Designing a minibinder against the anaerobic NTP reductase small subunit

The starting design is a helical minibinder of 84 residues that lays its first two helices across a site made mostly of loops on its target, the anaerobic NTP reductase small subunit. Every structure and every effect on binding described here is computed rather than measured.

Target sequence: MSSDTYGKLRYADIKDCDMVNGEGVRVSLYVTGCSHACDGCFNASLLNPKNGEPFTDDTMGLILDLLRPDFIQGLTFLGGDPLYKRNLKGVQRIIDEVKSWMPNKDIWLWSGYTLDQLNDEQRKIVESVDVFIDGRYIKDMPTKKPWRGSDNQVQYKIVNSIPVKII

Starting binder sequence: MTERERHERAAALVRRLGRAFEETVQELKAAGDEHALRFIAGHIDIFFETVAKVLMKNLDFTEEGAEELIESVLSPDFAYRLFN

Structure prediction before any mutation:
């Protein structure tokens, strides 16, 4: 058993019954840490990777418990940036655990990186989720599209590990 | 499960999801996130559609029956009260 199962992943919050960060009723994990200085970021405190609490086996147990009811559709990753380098090991492990124990739950993930900016490790994570929304929030690019904070962001459905753009 | 039990469970679930949504809006108000609030208000139909789908999938409601129950439990002014 690895003593470093989730790496250095930290989180600011876990929301139960979240209906504003993806389709259905969701559990949302707000990770901390981001390598980009973004003007107009929704929550600047999420950018500091030292903020929040360490993600542990107890945290994973809580997430699985929150996901258990049949009316909960899945898990959402957001907050700082789930694809920030420090977060990658933990995020991948969480995805693997959810898919192993609860394969009927979907996974949504927001990241400030665009699909074409992803390295191999980040791409592997994105290919293992169900929905990926890419791109930094840009305050001066308003949008009416659901789930996107600004018009530059693209939503992808992941089908057999292949990102398919959603208008 | 009896018809009465089904409706009682559905009403309880609608109340629970309504509270969770209210809490989300209150947290955004406390944070001063006017952009997120405006976005959510403009897409309030997603909340109602989500709750209706839960009732249809998990408690065997028709779409019309789910919509009627939601309005009965949360009242017609639910969205107005959240943003005003």
């Amino acid at each position: 058993m690895s003593s470093d199962t989730y790496g250095k992943l930290r989180y600011a919050d876990i929301k139960d019954c979240d209906m504003v960060n993806g389709e259905g009723v969701r559990v949302s994990l707000y990770v901390t840490g981001c390598s980009h200085a973004c003007d107009g970021c929704f929550n600047a405190s999420l950018l500091n990777p030292k903020n929040g609490e360490p993600f542990t086996d107890d945290t994973m147990g809580l997430i699985l418990d929150l996901l258990r009811p049949d009316f909960i559709q899945g898990l959402t990753f957001l907050g700082g940036d789930p694809l920030y380098k420090r977060n990658l090991k933990g995020v991948q492990r969480i995805i693997d655990e959810v898919k192993s124990w609860m394969p009927n739950k979907d996974i949504w993930l927001w990241s400030g990186y665009t699909l074409d900016q992803l390295n191999d490790e980040q791409r592997k994570i994105v290919e293992s989720v169900d929905v990926f929304i890419d791109g930094r929030y840009i305050k001066d690019m308003p949008t009416k599209k659901p789930w996107r904070g600004s018009d530059n962001q693209v939503q992808y459905k992941i089908v057999n590990s292949i990102p398919v753009k959603i208008i | 499960m009896t018809e009465r039990e089904r409706h009682e469970r559905a009403a309880a679930l609608v109340r629970r999801l309504g509270r969770a949504f209210e809490e989300t809006v209150q947290e955004l108000k406390a944070a001063g996130d006017e952009h997120a609030l405006r976005f959510i208000a403009g897409h309030i139909d997603i909340f109602f559609e989500t709750v209706a789908k839960v009732l249809m999938k998990n408690l065997d409601f028709t779409e019309e029956g789910a919509e009627e129950l939601i309005e009965s439990v949360l009242s017609p002014d639910f969205a107005y009260r959240l943003f005003n």

On the binder's first helix, Leu13 rests against target Phe71, Leu17 meets target Cys17, Met19 and Val25, and Phe21 and Thr24 cover target Val20. Binder Arg16 and Glu27 form salt bridges with target Asp16 and Lys15, respectively. The second helix runs from target Tyr137 and the loop around Trp147, past Met19, to Phe71. Each step makes substitutions in the running best binder, initially this design, and is compared with it.

What comes of methionine in place of Ile46, isoleucine in place of Phe47 and methionine in place of Lys53? The combination is predicted to be strongly deleterious and is dropped. On the second helix, Ile46 lay against target Trp147 and Phe47 against target Met19, while Lys53 had no lasting contact. The variant cannot be placed reliably, so its contacts are unknown, but reshaping two neighboring hydrophobic side chains may spoil the fit.

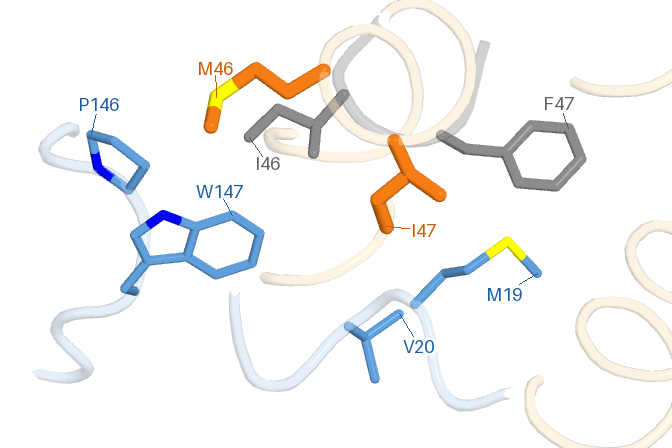
Methionine in place of Ile46 and isoleucine in place of Phe47, overlaid on the earlier pose, with old side chains gray, new ones orange and target residues, including Met19 and Trp147, blue. Throughout, dashed lines are the polar contacts of just the one model drawn; the discussion ignores those that don't recur across predictions.

How does the binder fare with tryptophan in place of Ile46 and tyrosine in place of Thr50? It is far less likely to bind, by the model, and the starting design stays. Ile46 touched target Trp147, and the small Thr50 sat against target Met19 and Gly24. Two bulky rings could crowd this face of the helix, although no dependable arrangement emerges to show it.

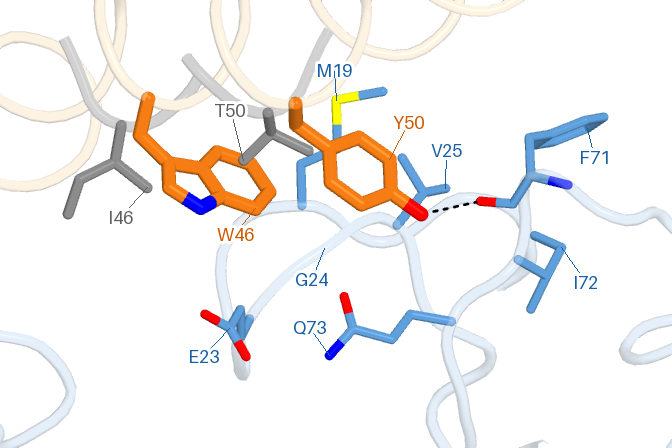
Tyrosine in place of Thr50 and tryptophan in place of Ile46, with target Met19, Gly24, Val25 and Phe71.

What about isoleucine in place of Leu13, lysine in place of His43 and methionine in place of Thr50? This step is computed to be very unfavorable and is discarded. It disturbs three areas at once: Leu13 at target Phe71, Thr50 at target Met19 and Gly24, and the hydrogen bond from His43 to the backbone of target Lys144. The new complex is too uncertain to single out a cause.

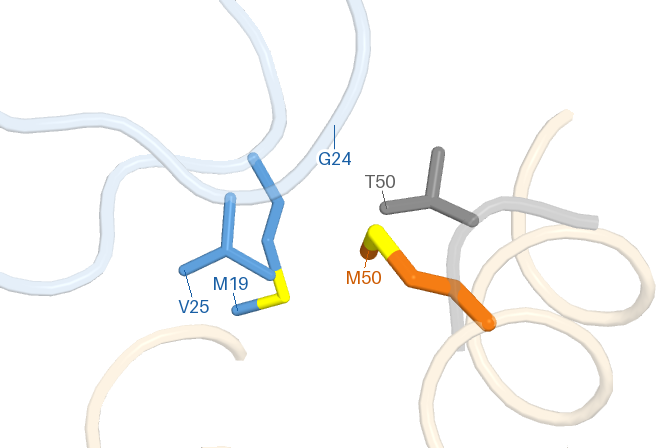
Methionine in place of Thr50, with target Met19, Gly24 and Val25.

What follows from tyrosine in place of Phe39 and glutamine in place of Glu64? The pair is predicted to be beneficial, and both enter the running best. Phe39, on the second helix, leaned on target Lys145 and Pro146. Tyrosine, the same ring with a hydroxyl added, keeps the Pro146 contact and hydrogen-bonds to the backbone of target Trp147, while binder Asp33 comes to touch target Phe42. Position 64 on the third helix has no regular partner before or after, so tyrosine is the likelier contributor, though this step does not separate them.

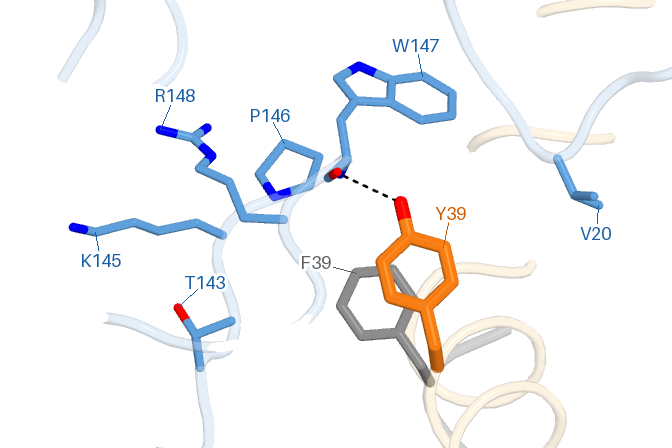
Tyrosine in place of Phe39, with target Lys145, Pro146 and Trp147.

How does the design respond to aspartate in place of Thr24, aspartate in place of Asn58 and tryptophan in place of Phe78? The modelled interface deteriorates sharply, and none is kept. Binder Asp24 trades threonine's contact with target Val20 for a salt bridge to target Lys15, but also approaches the negative charge of target Asp18. Binder Asp58 stays against target Phe71, adding a hydrogen bond to its backbone and a contact with target Asp70, while Trp78 remains outside the interface. Binder His43 loses its hold on target Lys144 and Pro146. Placing acids near acids may cost more than the new bonds return.

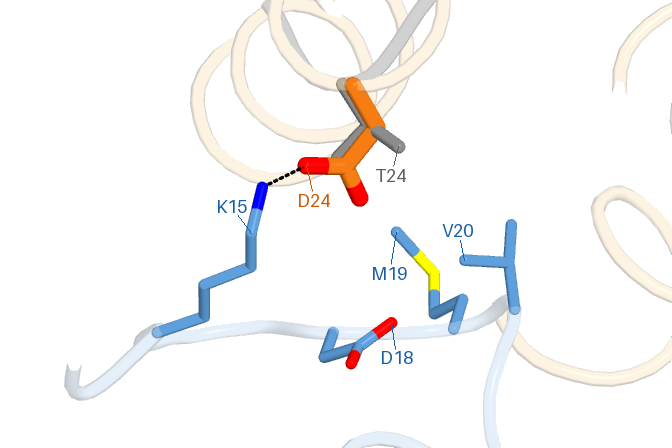
Aspartate in place of Thr24, with target Lys15, Asp18 and Val20.

What does methionine in place of Leu17 do? It is predicted to diminish binding greatly, so the running best is unchanged. The unbranched side chain still reaches target Cys17 and Met19 but loses target Val25, while binder Ala20 gains a contact with Cys17. Poorer coverage of this hydrophobic patch may account for the loss.

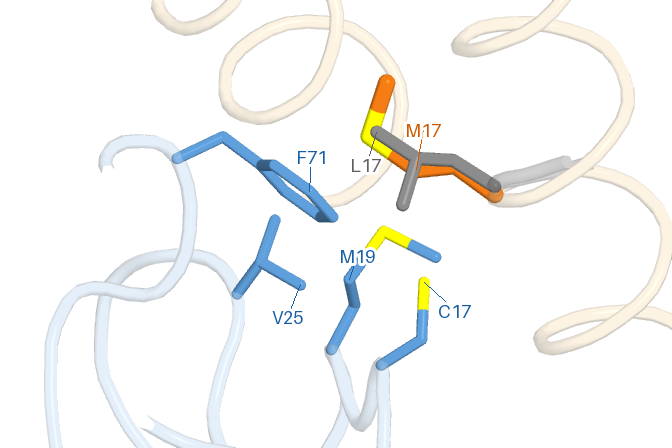
Methionine in place of Leu17, with target Cys17, Met19 and Val25.

What is the effect of isoleucine in place of Leu13, with tryptophan in place of both Thr24 and Phe47? The set is computed to be highly unfavorable and is left behind. Binder Trp24 retains target Val20 and adds Lys15, Trp47 retains target Met19, and binder Val51 joins it there. However, Ile13 only grazes target Phe71, and binder Asp33, His35 and Tyr39 lose interactions with target Phe42, Gly149 and Pro146, respectively. The larger rings may win local contact while unseating the rest of the binder.

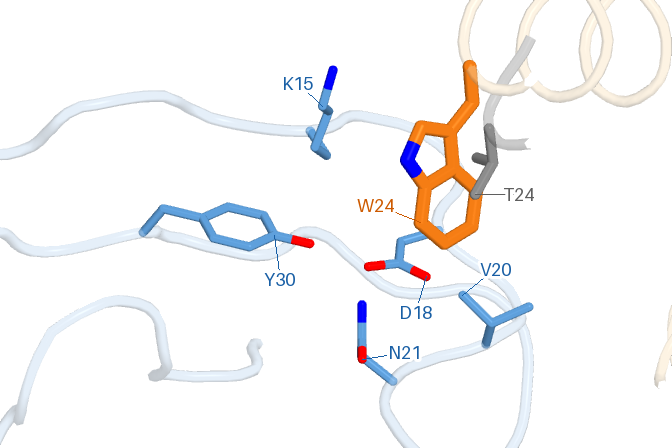
Tryptophan in place of Thr24, with target Lys15, Asp18 and Val20.

What if methionine in place of Leu17 comes with alanine in place of Leu28 and glycine in place of Ser75? The modelled interface improves, and all three are carried forward. Binder Met17 now touches target Met19 and Val25, leaving target Cys17 to binder Ala20, while binder Ile40 eases away from target Val20. Neither position 28 on the first helix nor position 75 in a loop steadily contacts the target, before or after. Since methionine alone fared badly, one or both companions presumably act indirectly, perhaps by changing how the helices settle.

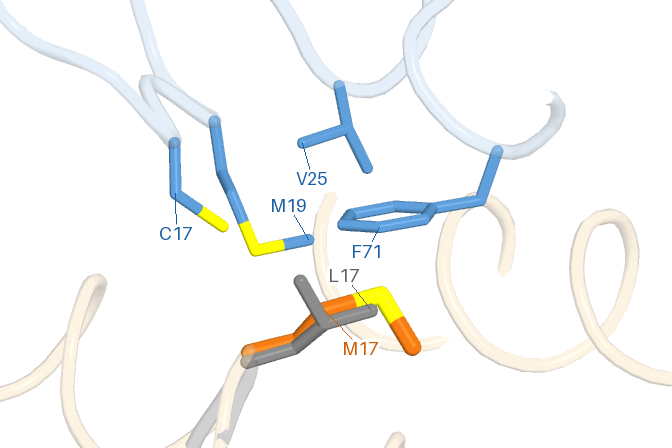
Methionine in place of Leu17, with target Cys17, Met19, Val25 and Phe71.

Where do histidine in place of Leu13 and lysine in place of Thr50 lead? By the model, this variant is much less likely to bind, and it is set aside. His13 keeps the contact with target Phe71. Lys50 stays against target Met19 and Gly24 and hydrogen-bonds to their backbones and that of target Gly22. Binder Tyr39 gains a bond to the backbone of target Val20 but leaves Pro146, binder Arg16 leaves Phe71, and binder His35 loses its bond to target Gly149. The added hydrogen bonds may not repay these losses and the cost of partly burying a charge.

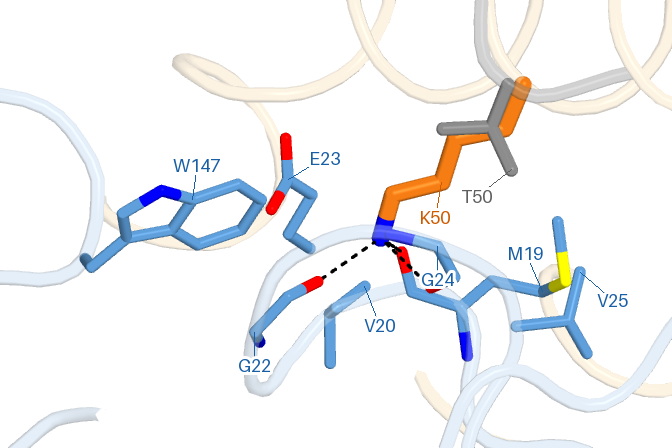
Lysine in place of Thr50, with target Met19, Gly22 and Gly24.

How does threonine in place of His35 turn out? It is predicted to boost binding and joins the running best. Histidine, early in the second helix, touched target Tyr137 and Gly149 and hydrogen-bonded to the Gly149 backbone. Threonine both touches and hydrogen-bonds to Tyr137, and binder Tyr39 now rests against target Trp147. As the only substitution, threonine earns the credit, perhaps because a short polar side chain lets this end of the helix sit more snugly.

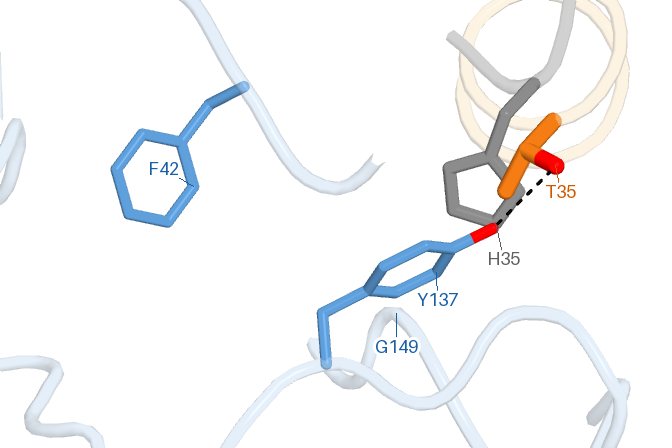
Threonine in place of His35, with target Phe42, Tyr137 and Gly149.

What happens with methionine in place of Ala20? The substitution is predicted to be severely deleterious, so alanine stays. Methionine touches target Cys17 just as alanine did, but binder Met17, Phe21 and Thr24 lose target Val25, Met19 and Val20, respectively. The longer side chain seems to prop the first helix away from the hydrophobic patch.

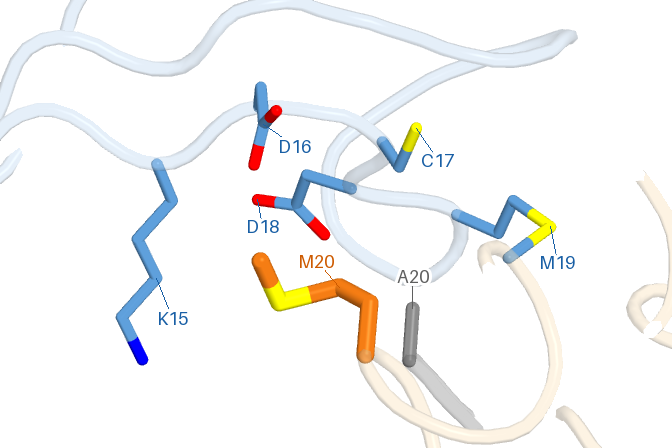
Methionine in place of Ala20, with target Asp16, Cys17 and Met19.

And proline in place of Ala20? It is computed to be very unfavorable and is not adopted. The contact with target Cys17 survives, but the same three neighboring contacts disappear. Binder Arg16 and Val51 pick up target Cys17 and Met19, respectively, while binder Glu27 nears the similarly charged target Asp13. Proline lacks the backbone hydrogen that a helix uses for bonding, so it may distort the first helix.

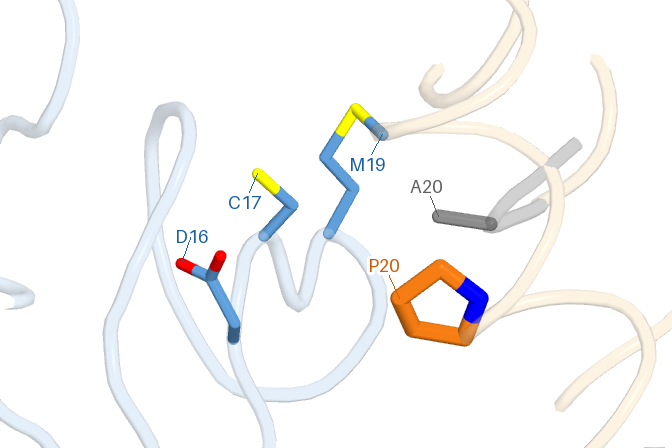
Proline in place of Ala20, with target Asp16, Cys17 and Met19.

What results from leucine in place of Phe21, aspartate in place of Tyr39 and valine in place of Ile46? Together they are predicted to diminish binding steeply, and the running best stands. Phe21 covered target Met19 and Val20, and Tyr39 and Ile46 both met target Trp147. The variant finds no trustworthy position on the target. All three replacements are smaller and one is charged, so lost hydrophobic surface is a plausible cause.

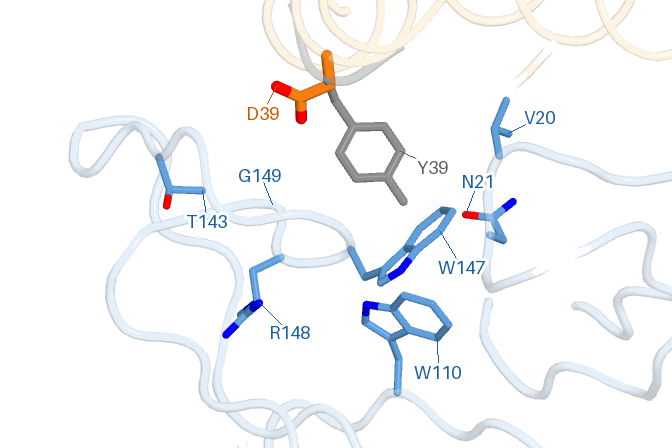
Aspartate in place of Tyr39, with target Val20, Trp147 and Arg148.

How do tyrosine in place of Leu13, phenylalanine in place of Tyr39 and valine in place of Ile40 compare? The model makes binding far less likely, and all are dropped. Leu13 met target Phe71, Tyr39 met target Trp147, and Ile40 only brushed target Val20. The new contacts cannot be established. Extra bulk at position 13 or the missing hydroxyl at 39 might matter, though the starting design did accommodate phenylalanine.

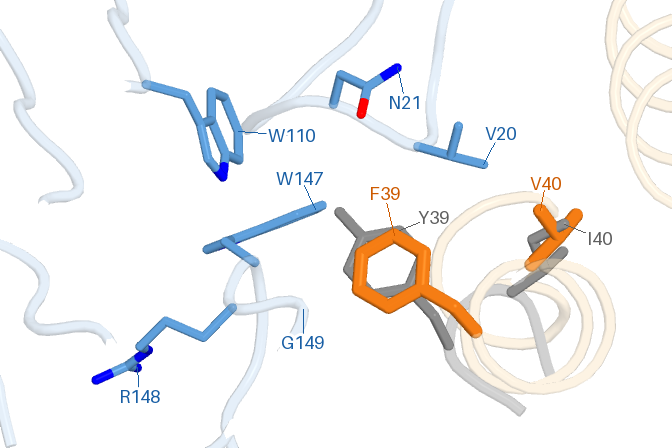
Phenylalanine in place of Tyr39 and valine in place of Ile40, with target Val20, Asn21 and Trp147.

What do isoleucine in place of Met17 and arginine in place of Asn58 bring? The pair is predicted to be highly deleterious and is rejected. Binder Met17 reached target Met19 and Val25, and Asn58 lay against target Asp70 and Phe71. Isoleucine branches close to the backbone and may lack the reach, or arginine may be too large, but the variant's placement is too doubtful to tell.

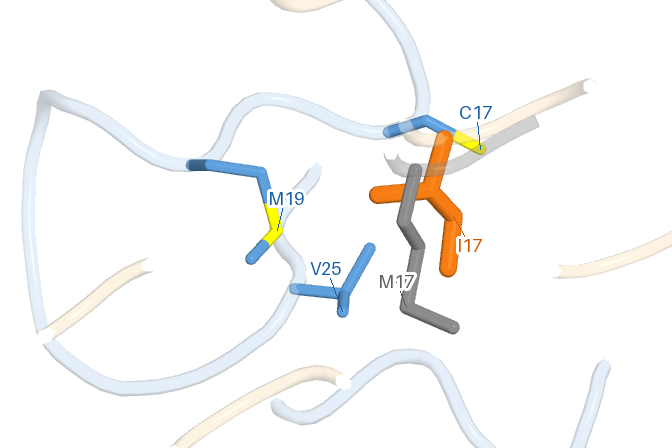
Isoleucine in place of Met17, with target Cys17, Met19 and Val25.

What of valine in place of Arg38 and isoleucine in place of His43? This step is computed to be strongly unfavorable, and neither is retained. Arg38 had no persistent partner on the target, while His43 rested on target Pro146. No convincing complex is obtained. Losing the histidine ring could be responsible, as could putting two beta-branched residues into the second helix.

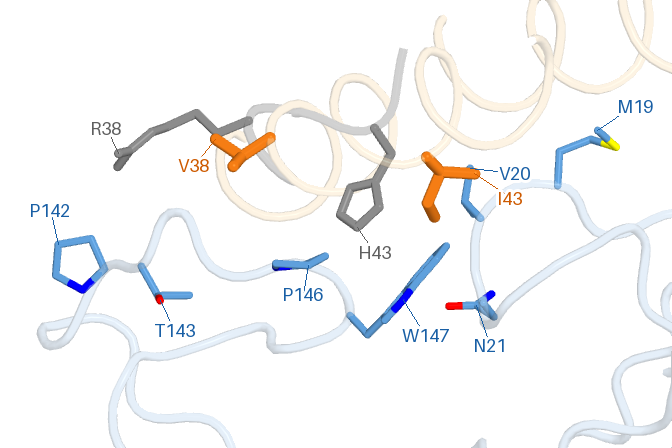
Isoleucine in place of His43 and valine in place of Arg38, overlaid on the earlier pose, with target Thr143, Pro146 and Trp147.

How does arginine in place of Tyr39 fare? It is predicted to be roughly neutral, and tyrosine stays. Where tyrosine lay against target Trp147, arginine only skims target Val20, Asn21, Arg148 and Gly149. These contacts do not explain why giving up the ring costs so little.

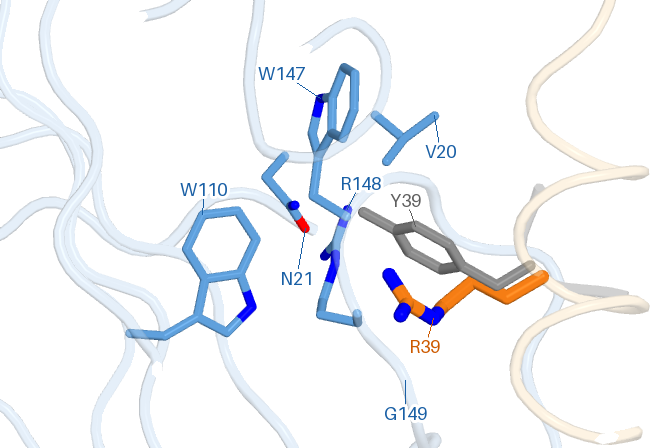
Arginine in place of Tyr39, with target Val20, Asn21, Trp147, Arg148 and Gly149.

The best design overall is the one completed by threonine in place of His35. It differs from the start by Met17, Ala28, Thr35, Tyr39, Gln64 and Gly75. By the model it is far more likely to bind than the starting design, and its interface is predicted with confidence.

Final binder sequence: MTERERHERAAALVRRMGRAFEETVQEAKAAGDETALRYIAGHIDIFFETVAKVLMKNLDFTEQGAEELIESVLGPDFAYRLFN

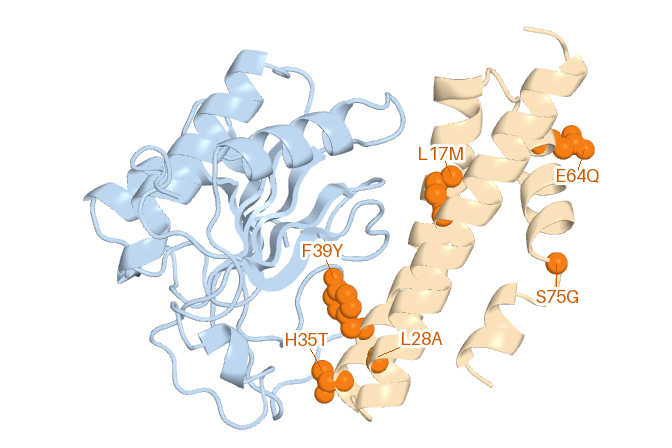
The whole final complex, with the target pale blue, the binder pale orange and side chains that differ from the start as orange spheres.

The predictions favor a binder that covers target Cys17, Met19, Val20 and Val25 with closely fitted, mostly hydrophobic side chains: a small alanine at binder position 20, phenylalanines at 21 and 47, and compact threonines at 24 and 50. Position 17 takes leucine, or methionine when accompanied by Ala28 and Gly75. Around this center, binder Leu13 and Asn58 meet target Phe71, and binder Arg16 and Glu27 pair with target Asp16 and Lys15. At the other end, the predictions favor threonine at 35 for target Tyr137, and retain binder His43 against target Pro146 and binder Tyr39 and Ile46 against target Trp147, with arginine tolerated at 39.

They disfavor methionine or proline at position 20. They also disfavor combinations that put bulk or charge at 24 and 50 or shrink the hydrophobic side chains, although those effects are not isolated. Across this site, a new salt bridge or hydrogen bond is not expected to help if it comes at the price of several contacts elsewhere along the two helices.